# Shaping a helical minibinder against YbeY

The starting design was an 86-residue minibinder modelled against the bacterial endoribonuclease YbeY, which it met with its second and third helices.

Target sequence: MARVQIKNQQKMPIDRPLLRRTVNLILANALGSQKTEVSLLLLDDSGITALNGQYRGKPRPTDVLSFPLYTAEELTGMQPEVLGDVVISVETAARQAERAGCALWEEISRLLIHGILHLLGFDHENNAAGARAMRARERRILAALLEDERIAGAMLS

Starting binder: MDLRERVADLAAEIFREFYRMMESPDLDVSESFSLANRFEREAEELLKEVKAAGNRELREEVRALFRFVRRVRRYALILLLFQQRR

The two are predicted to dock like this:
Amino acid sequence: MARVQIKNQQKMPIDRPLLRRTVNLILANALGSQKTEVSLLLLDDSGITALNGQYRGKPRPTDVLSFPLYTAEELTGMQPEVLGDVVISVETAARQAERAGCALWEEISRLLIHGILHLLGFDHENNAAGARAMRARERRILAALLEDERIAGAMLS
Amino acid sequence: MDLRERVADLAAEIFREFYRMMESPDLDVSESFSLANRFEREAEELLKEVKAAGNRELREEVRALFRFVRRVRRYALILLLFQQRR
């Protein structure tokens, strides 16, 4: 069954079955299990700006926020029932995809990977080695998504 | 201030906030979410300090507190999101 709880509070069309498939494949590659649940919230810019202001004290648009339940140390040797929450502004993702000349699904997939790796305790802000490790992991997971025909079709369109 | 005392004080604040969230019909959810985010940051810093001090027993207590703090923040986040659905 689905391992992602989706709450959609924005109006751009989104393929929910494909979103579930994408998140499940990310979790399988990042954590080795599809039994762990992630909460995914889809907002517009206004919604995520409000959360970012309350979370980081800097009320400005952002593309993704992550709210982990565990540290990386705690995750060693365990399979949590729920990993945490990832929040994405679909509006911002769409603008970023347009600027980059890529499909919306490629940008959403990149944000999902980034957000989920933060839930797993990857941290790119505190040291260069951590940032390199996180980028390397993101690249490997993105490559795994491209091996799935449905996801790759959406990402490459 | 003694690290053990700081841990106890933070725990008391967090439990008080969680109790208030459960009991109050007029809870300011936005302020509760902001306070929970502060608690998460404080618990994270305390965990770093306790690890640096090498007190294994206190470290385990703070780890349990840190996990609880993140669950409280998630509860506050959920409440805030229901408010914004209007």
């Amino acid at each position: 069954m689905a391992r992602v709880q989706i709450k959609n509070q924005q109006k751009m069309p989104i393929d929910r079955p494909l979103l579930r498939r994408t998140v499940n494949l990310i979790l399988a590659n990042a954590l080795g299990s599809q039994k762990t649940e992630v909460s995914l919230l889809l907002l517009d810019d206004s919604g995520i700006t409000a959360l970012n202001g309350q979370y980081r004290g800097k009320p400005r648009p952002t593309d993704v926020l992550s709210f982990p339940l565990y540290t990386a140390e705690e995750l060693t040797g365990m399979q949590p029932e729920v990993l945490g929450d990832v929040v994405i502004s679909v509006e911002t993702a769409a603008r970023q995809a347009e600027r980059a000349g890529c499909a919306l699904w490629e940008e959403i997939s990149r944000l999902l990977i980034h957000g989920i790796l933060h839930l797993l305790g990857f941290d790119h802000e505190n040291n260069a080695a951590g940032a390199r490790a996180m980028r390397a992991r993101e690249r490997r997971i993105l490559a795994a998504l491209l091996e799935d025909e449905r996801i790759a079709g959406a990402m490459l369109s | 201030m003694d690290l053990r005392e700081r841990v106890a004080d933070l725990a008391a604040e967090i439990f008080r906030e969680f109790y208030r969230m459960m009991e109050s019909p007029d809870l300011d959810v936005s302020e509760s979410f902001s306070l929970a985010n502060r608690f998460e940051r404080e618990a994270e810093e305390l965990l770093k300090e306790v690890k640096a001090a090498g007190n294994r027993e206190l470290r385990e207590e703070v780890r349990a507190l840190f996990r609880f703090v993140r669950r409280v923040r998630r509860y506050a986040l959920i409440l805030l999101l229901f408010q914004q659905r209007r």

Helix 3 made most of the contacts. Its Arg63 and Arg67 formed salt bridges with target Glu73 and Glu74, Arg70 lay along the target's Pro68–Tyr70 stretch, and Arg74 paired with target Asp85. Further along, binder Leu77 and Leu81 rested on nonpolar target side chains. From helix 2, Phe33 covered target Leu51, Tyr55 and Phe67.

Every structure and outcome here came from computational prediction, and none was tested experimentally. Each round was compared with the parent, meaning the best design up to that point.

## The target's Gln54 edge and exposed strands

Round 1 tried Ser30Arg + Phe66Tyr. In the parent, Ser30 hydrogen-bonded to target Gln54 and Phe66 lay against target Thr71. The pair was predicted to be harmless, but brought no gain and was not kept. Arg30 leaned on Gln54 without the hydrogen bond, Tyr66 stayed on Thr71, and binder Arg67 lost its packing against target Glu74. Both sites seemed to have room for a larger side chain.

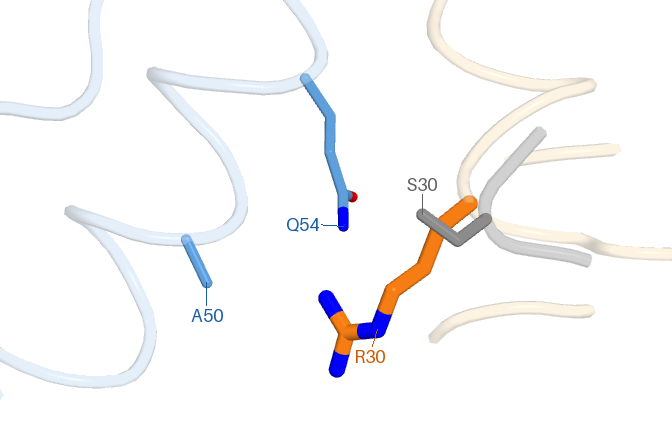
Ser30Arg near target Ala50 and Gln54, with the old side chain gray, the new one orange and target residues blue. The close-ups each come from a single predicted structure, whose polar contacts are dashed; the description keeps to bonds found in a majority of the models.

Round 2 made Ile78Tyr, at a helix 3 position with no consistent target contact. The mutation was predicted to boost binding, and the variant became the parent. Tyr78 packed against target Lys7 and Asp85 and hydrogen-bonded to target Ser39 and Asp85. Binder Phe82 also reached Lys7, while Phe33 slipped off target Tyr55. The longer ring probably bridged a gap that isoleucine could not, delivering a hydroxyl to polar groups on the strands.

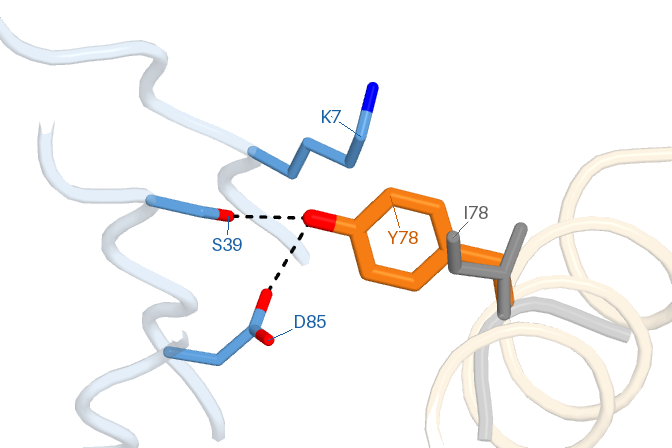
Ile78Tyr with target Lys7, Ser39 and Asp85.

In round 3, Ser30Glu replaced the serine that hydrogen-bonded to target Gln54. Predicted binding was essentially unchanged, so the parent stayed. Glu30 simply packed on Gln54. Elsewhere, binder Arg71 gained a hydrogen bond to target Tyr70, and Phe82 left target Lys7. With either charge tolerated, position 30 appeared undemanding.

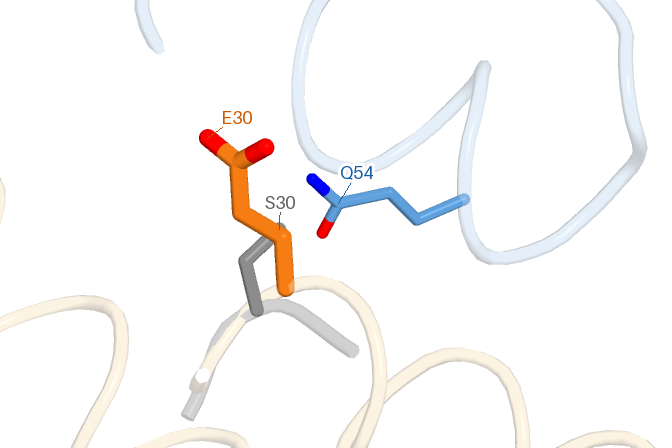
Ser30Glu beside target Gln54.

## The nonpolar patch around target Leu41 and Leu51

Round 4 combined Phe33His + Leu81Ile. Phe33 had covered target Leu51, Gln54 and Phe67, while Leu81 sat on target Leu41 and made a backbone hydrogen bond with target Gln9. The variant was a far poorer predicted binder and was dropped. It could not be placed reliably on the target, leaving no new contacts to read. Histidine's polarity may have suited the patch badly, or isoleucine's branching may have spoiled the fit, but the round could not separate these.

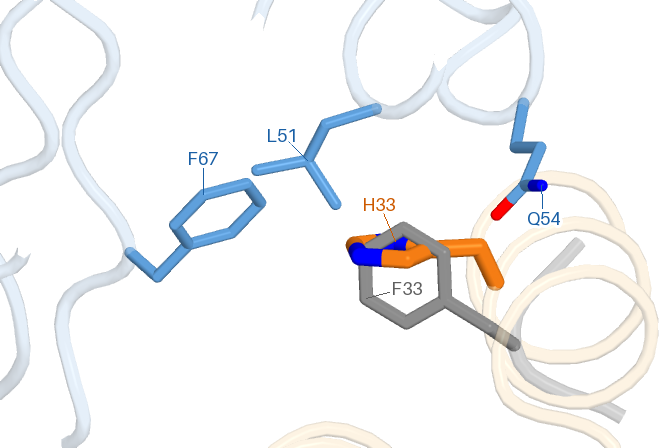
Phe33His with target Leu51, Gln54 and Phe67, the variant overlaid on the parent's pose.

Leu77Gln + Phe82Asn followed in round 5. Leu77 had packed on target Leu51 and Asp85, and Phe82 on target Lys7. Together they were predicted to diminish binding sharply, and neither was retained. The binder's position again became uncertain. A polar amide in place of the central Leu77 was a plausible cause, although Phe82Asn may have contributed.

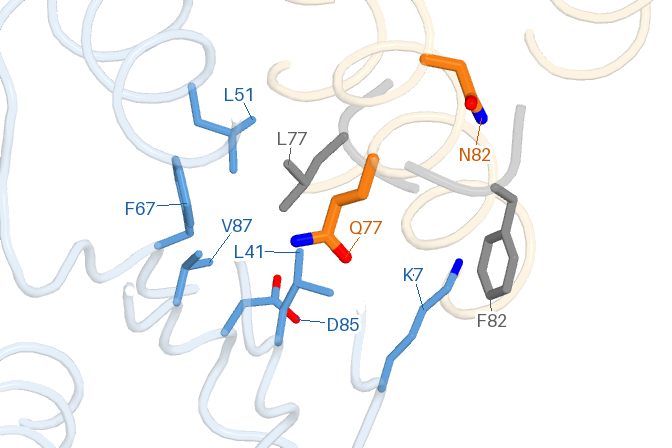
Leu77Gln + Phe82Asn among target Lys7, Leu41, Leu51, Phe67, Asp85 and Val87.

## Arginines facing the target's acidic residues

Round 6 tested Arg63Phe, removing a salt bridge to target Glu73. This was predicted to be helpful and was carried forward. Phe63 lay across target Thr71, Glu73 and Glu74. Binder Leu81 also picked up target Leu43, and Arg71 hydrogen-bonded to target Tyr70. Exposed salt bridges often contribute little because water competes for both partners, so a ring covering the glutamates' carbon stems may have been worth more.

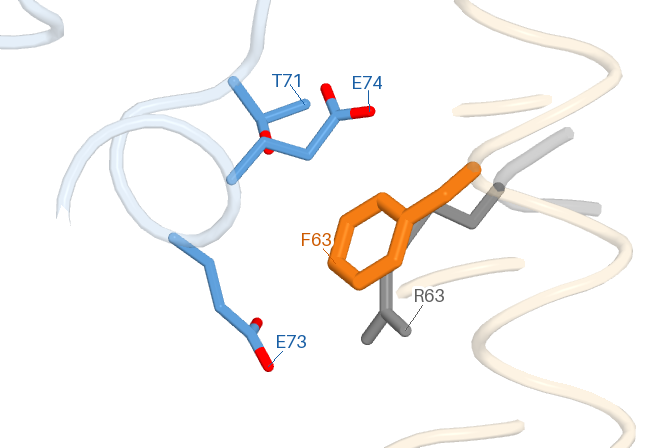
Arg63Phe with target Thr71, Glu73 and Glu74.

Round 7 made Arg74Ala. This arginine packed on target Leu69 and Asp85 and formed a salt bridge with the latter. The mutation was predicted to be very harmful, and the parent was kept. No trustworthy pose emerged. Because it was a single mutation, the loss traced to position 74, where alanine presumably gave up both the charge pairing and the long side chain's packing.

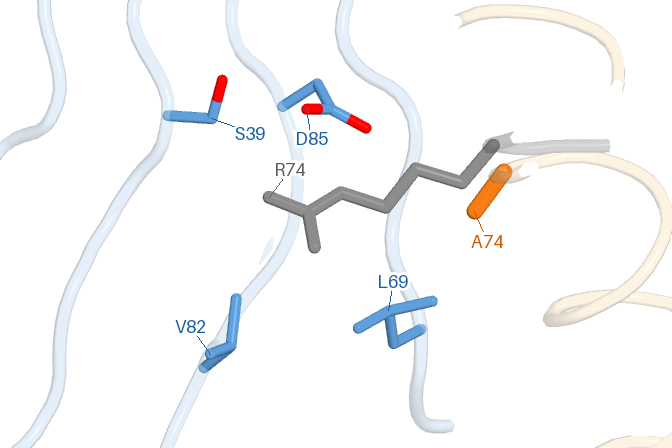
Arg74Ala with target Ser39, Leu69, Val82 and Asp85.

Round 8 paired Arg74Gly + Leu77Ile, changing that same arginine and the leucine resting on target Leu51, Phe67 and Asp85. The result was a much poorer predicted binder and was discarded. Its placement was also unresolved. Losing Arg74 could have accounted for this alone, and glycine tends to destabilize helices, so little was learned about isoleucine at 77.

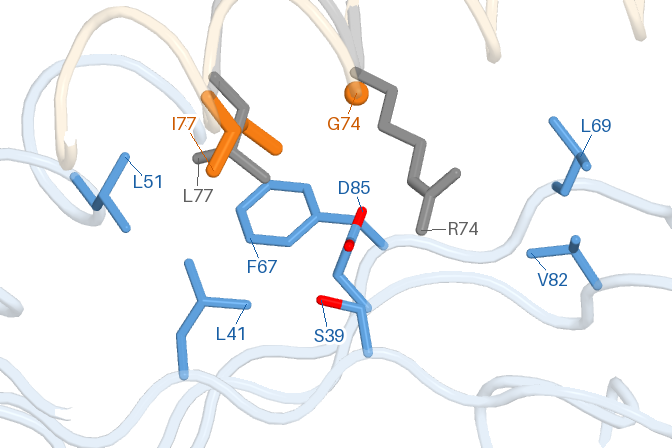
Arg74Gly + Leu77Ile with target Ser39, Leu41, Leu51, Phe67, Leu69, Val82 and Asp85.

## Around the rim

Ser30Ala, in round 9, removed the hydroxyl from the serine bonded to target Gln54. It was predicted to be harmless, and Ser30 remained in the parent. Ala30 only grazed Gln54, suggesting again that the hydrogen bond was dispensable.

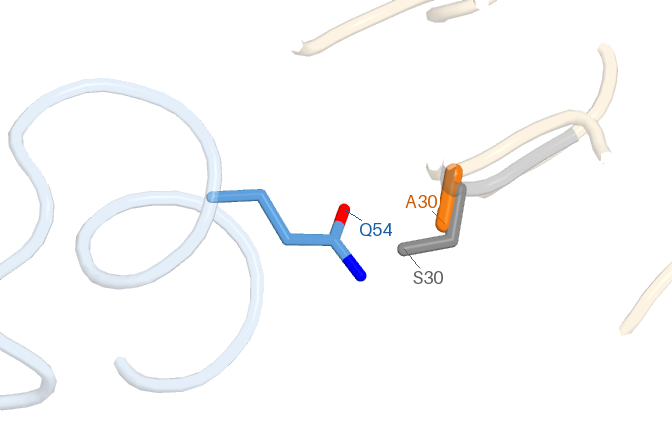
Ser30Ala next to target Gln54.

Round 10 tried Phe63Tyr on the ring covering target Thr71, Glu73 and Glu74. The variant was neither a better nor a poorer predicted binder and was not adopted. Tyr63 held on to Thr71 and Glu74 but not Glu73. The ring seemed to be the useful part, as the added hydroxyl found no target partner.

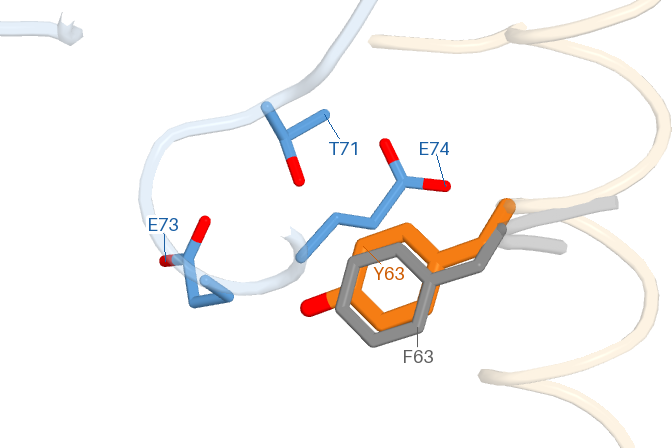
Phe63Tyr with target Thr71, Glu73 and Glu74.

In round 11, Lys48Gly removed a helix 2 side chain that just brushed target Asn126. Predicted binding hardly moved, and the parent stood. Gly48 made no lasting contact, consistent with a position outside the working interface.

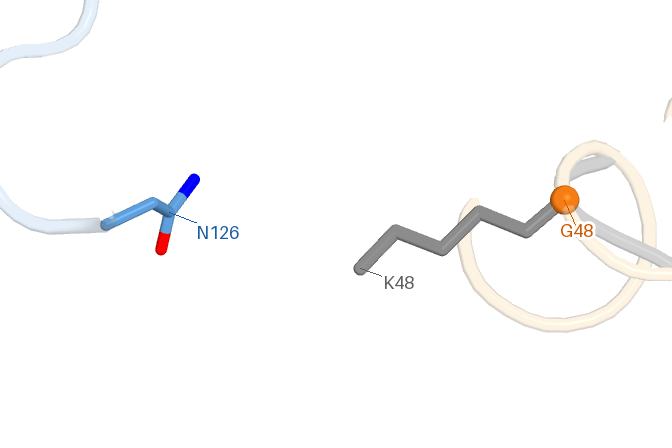
Lys48Gly near target Asn126.

## Facing the target's helices and Phe67

Round 12 introduced Lys51Met + Arg73Ile. Lys51 had formed a salt bridge with target Glu73, while binder Arg73 packed on target Phe67 and hydrogen-bonded to the backbone of target Pro68. The pair was predicted to boost binding and gave the next parent. Met51 packed on Glu73, and Ile73 on target Tyr55 and Phe67.

Neighbouring contacts shifted too. Binder Asn37 bonded to the Tyr55 backbone, and Leu77 and Leu80 gained target Leu41 and Leu51, respectively. Meanwhile, binder Ser30 lost its bond to target Gln54, Phe33 left Phe67, and Phe63 left target Thr71. Nonpolar side chains may have seated the binder more snugly, though neither mutation was tested alone.

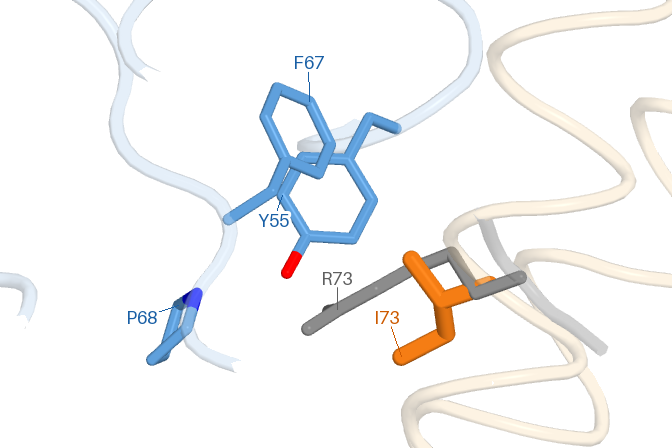
Arg73Ile with target Tyr55, Phe67 and Pro68.

Round 13 changed the end of helix 3 with Gln84Leu + Arg85Ala. Gln84 had only skimmed target Gln9, and Arg85 had no stable contact in the parent. This was a better predicted binder, and both mutations were kept. Leu84 settled on target Gly47 and Ala50, Ala85 lightly touched Gln9, and binder Ser30 gained a backbone hydrogen bond with target Gln54. The small glycine and alanine probably left a shallow surface for leucine to cover. Removing a positive charge that had initially sat near target Lys7 might also have helped, so the credit could not be divided.

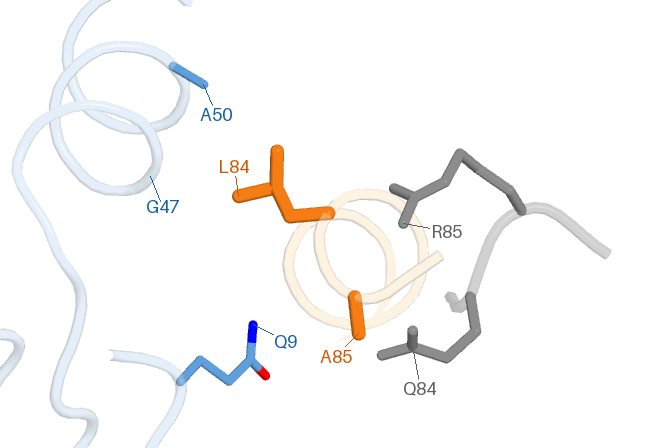
Gln84Leu + Arg85Ala with target Gln9, Gly47 and Ala50, the old binder overlaid on the new pose.

## Polar positions beside the main contacts

Round 14 combined Ser30Ala + Arg71Gln. Ser30 had its backbone hydrogen bond with target Gln54, and Arg71 by then only grazed target Leu69 and Tyr70. The combination was predicted to be neutral and was left out. Ala30 packed on Gln54 and preserved the backbone bond, which needed no hydroxyl, while Gln71 rested on Leu69. Neither original side chain appeared essential.

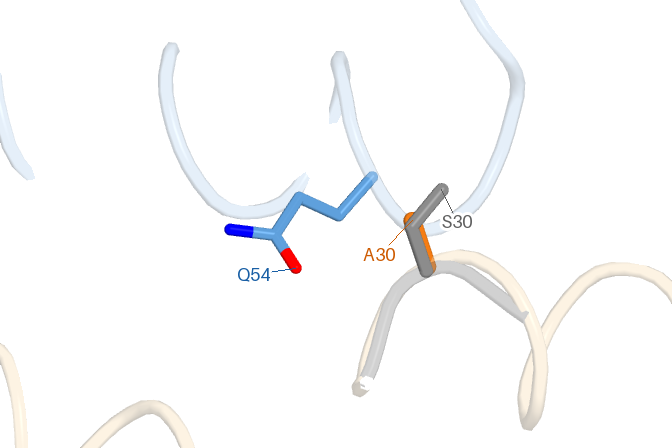
Ser30Ala alongside target Gln54.

Round 15 tried Glu40Asp + Arg71Gln, changing a glutamate with no regular target contact and the same loosely engaged arginine. These were predicted to be harmless, and the parent was unchanged. Asp40 stayed clear of the target and Gln71 again packed on target Leu69, a contact apparently too minor to matter.

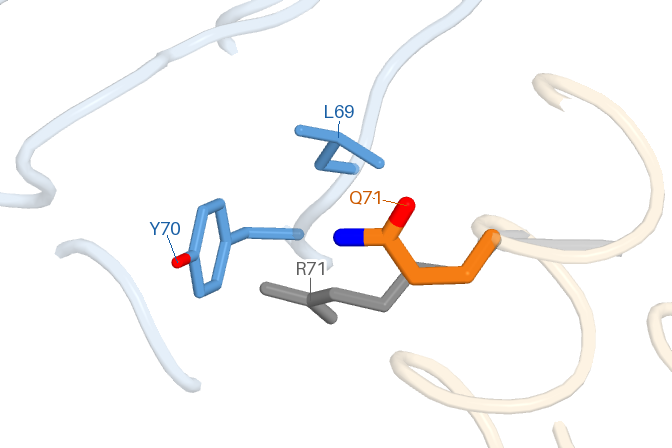
Arg71Gln with target Leu69 and Tyr70.

## What YbeY wants from a binder

The best design was the one from round 13, carrying Lys51Met + Arg63Phe + Arg73Ile + Ile78Tyr + Gln84Leu + Arg85Ala. It was a far better predicted binder than the start, with a confidently modelled interface.

Final binder: MDLRERVADLAAEIFREFYRMMESPDLDVSESFSLANRFEREAEELLKEVMAAGNRELREEVFALFRFVRRVIRYALYLLLFQLAR

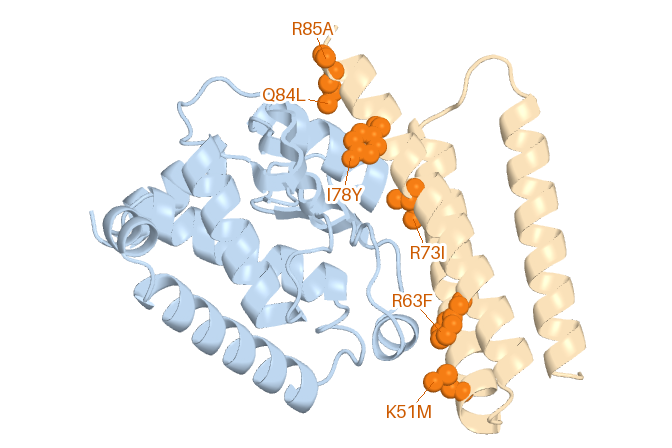
The whole final complex, with the target pale blue, the binder pale orange and side chains that differ from the start as orange spheres.

The predictions favored a nonpolar core of binder Phe33, Ile73, Leu77, Leu80 and Leu81 over target Leu41, Leu43, Leu51, Tyr55 and Phe67, extended by Leu84 onto target Gly47 and Ala50. Beside it, they favored Arg74 and Tyr78 converging on target Asp85, with the tyrosine also bonding to target Ser39. Near target Glu73, packing served well, with an aromatic ring at binder position 63 and, on less direct evidence, methionine at 51. Binder Arg67 and Arg70 held target Glu74 and the Pro68–Tyr70 stretch, but were never varied.

Binder positions 30, 40, 48, 66 and 71 tolerated the substitutions tried without predicted gain. The clearest thing to avoid was cutting back Arg74. Polar replacements at 33 or 77 also looked risky, although each was tested only alongside another mutation.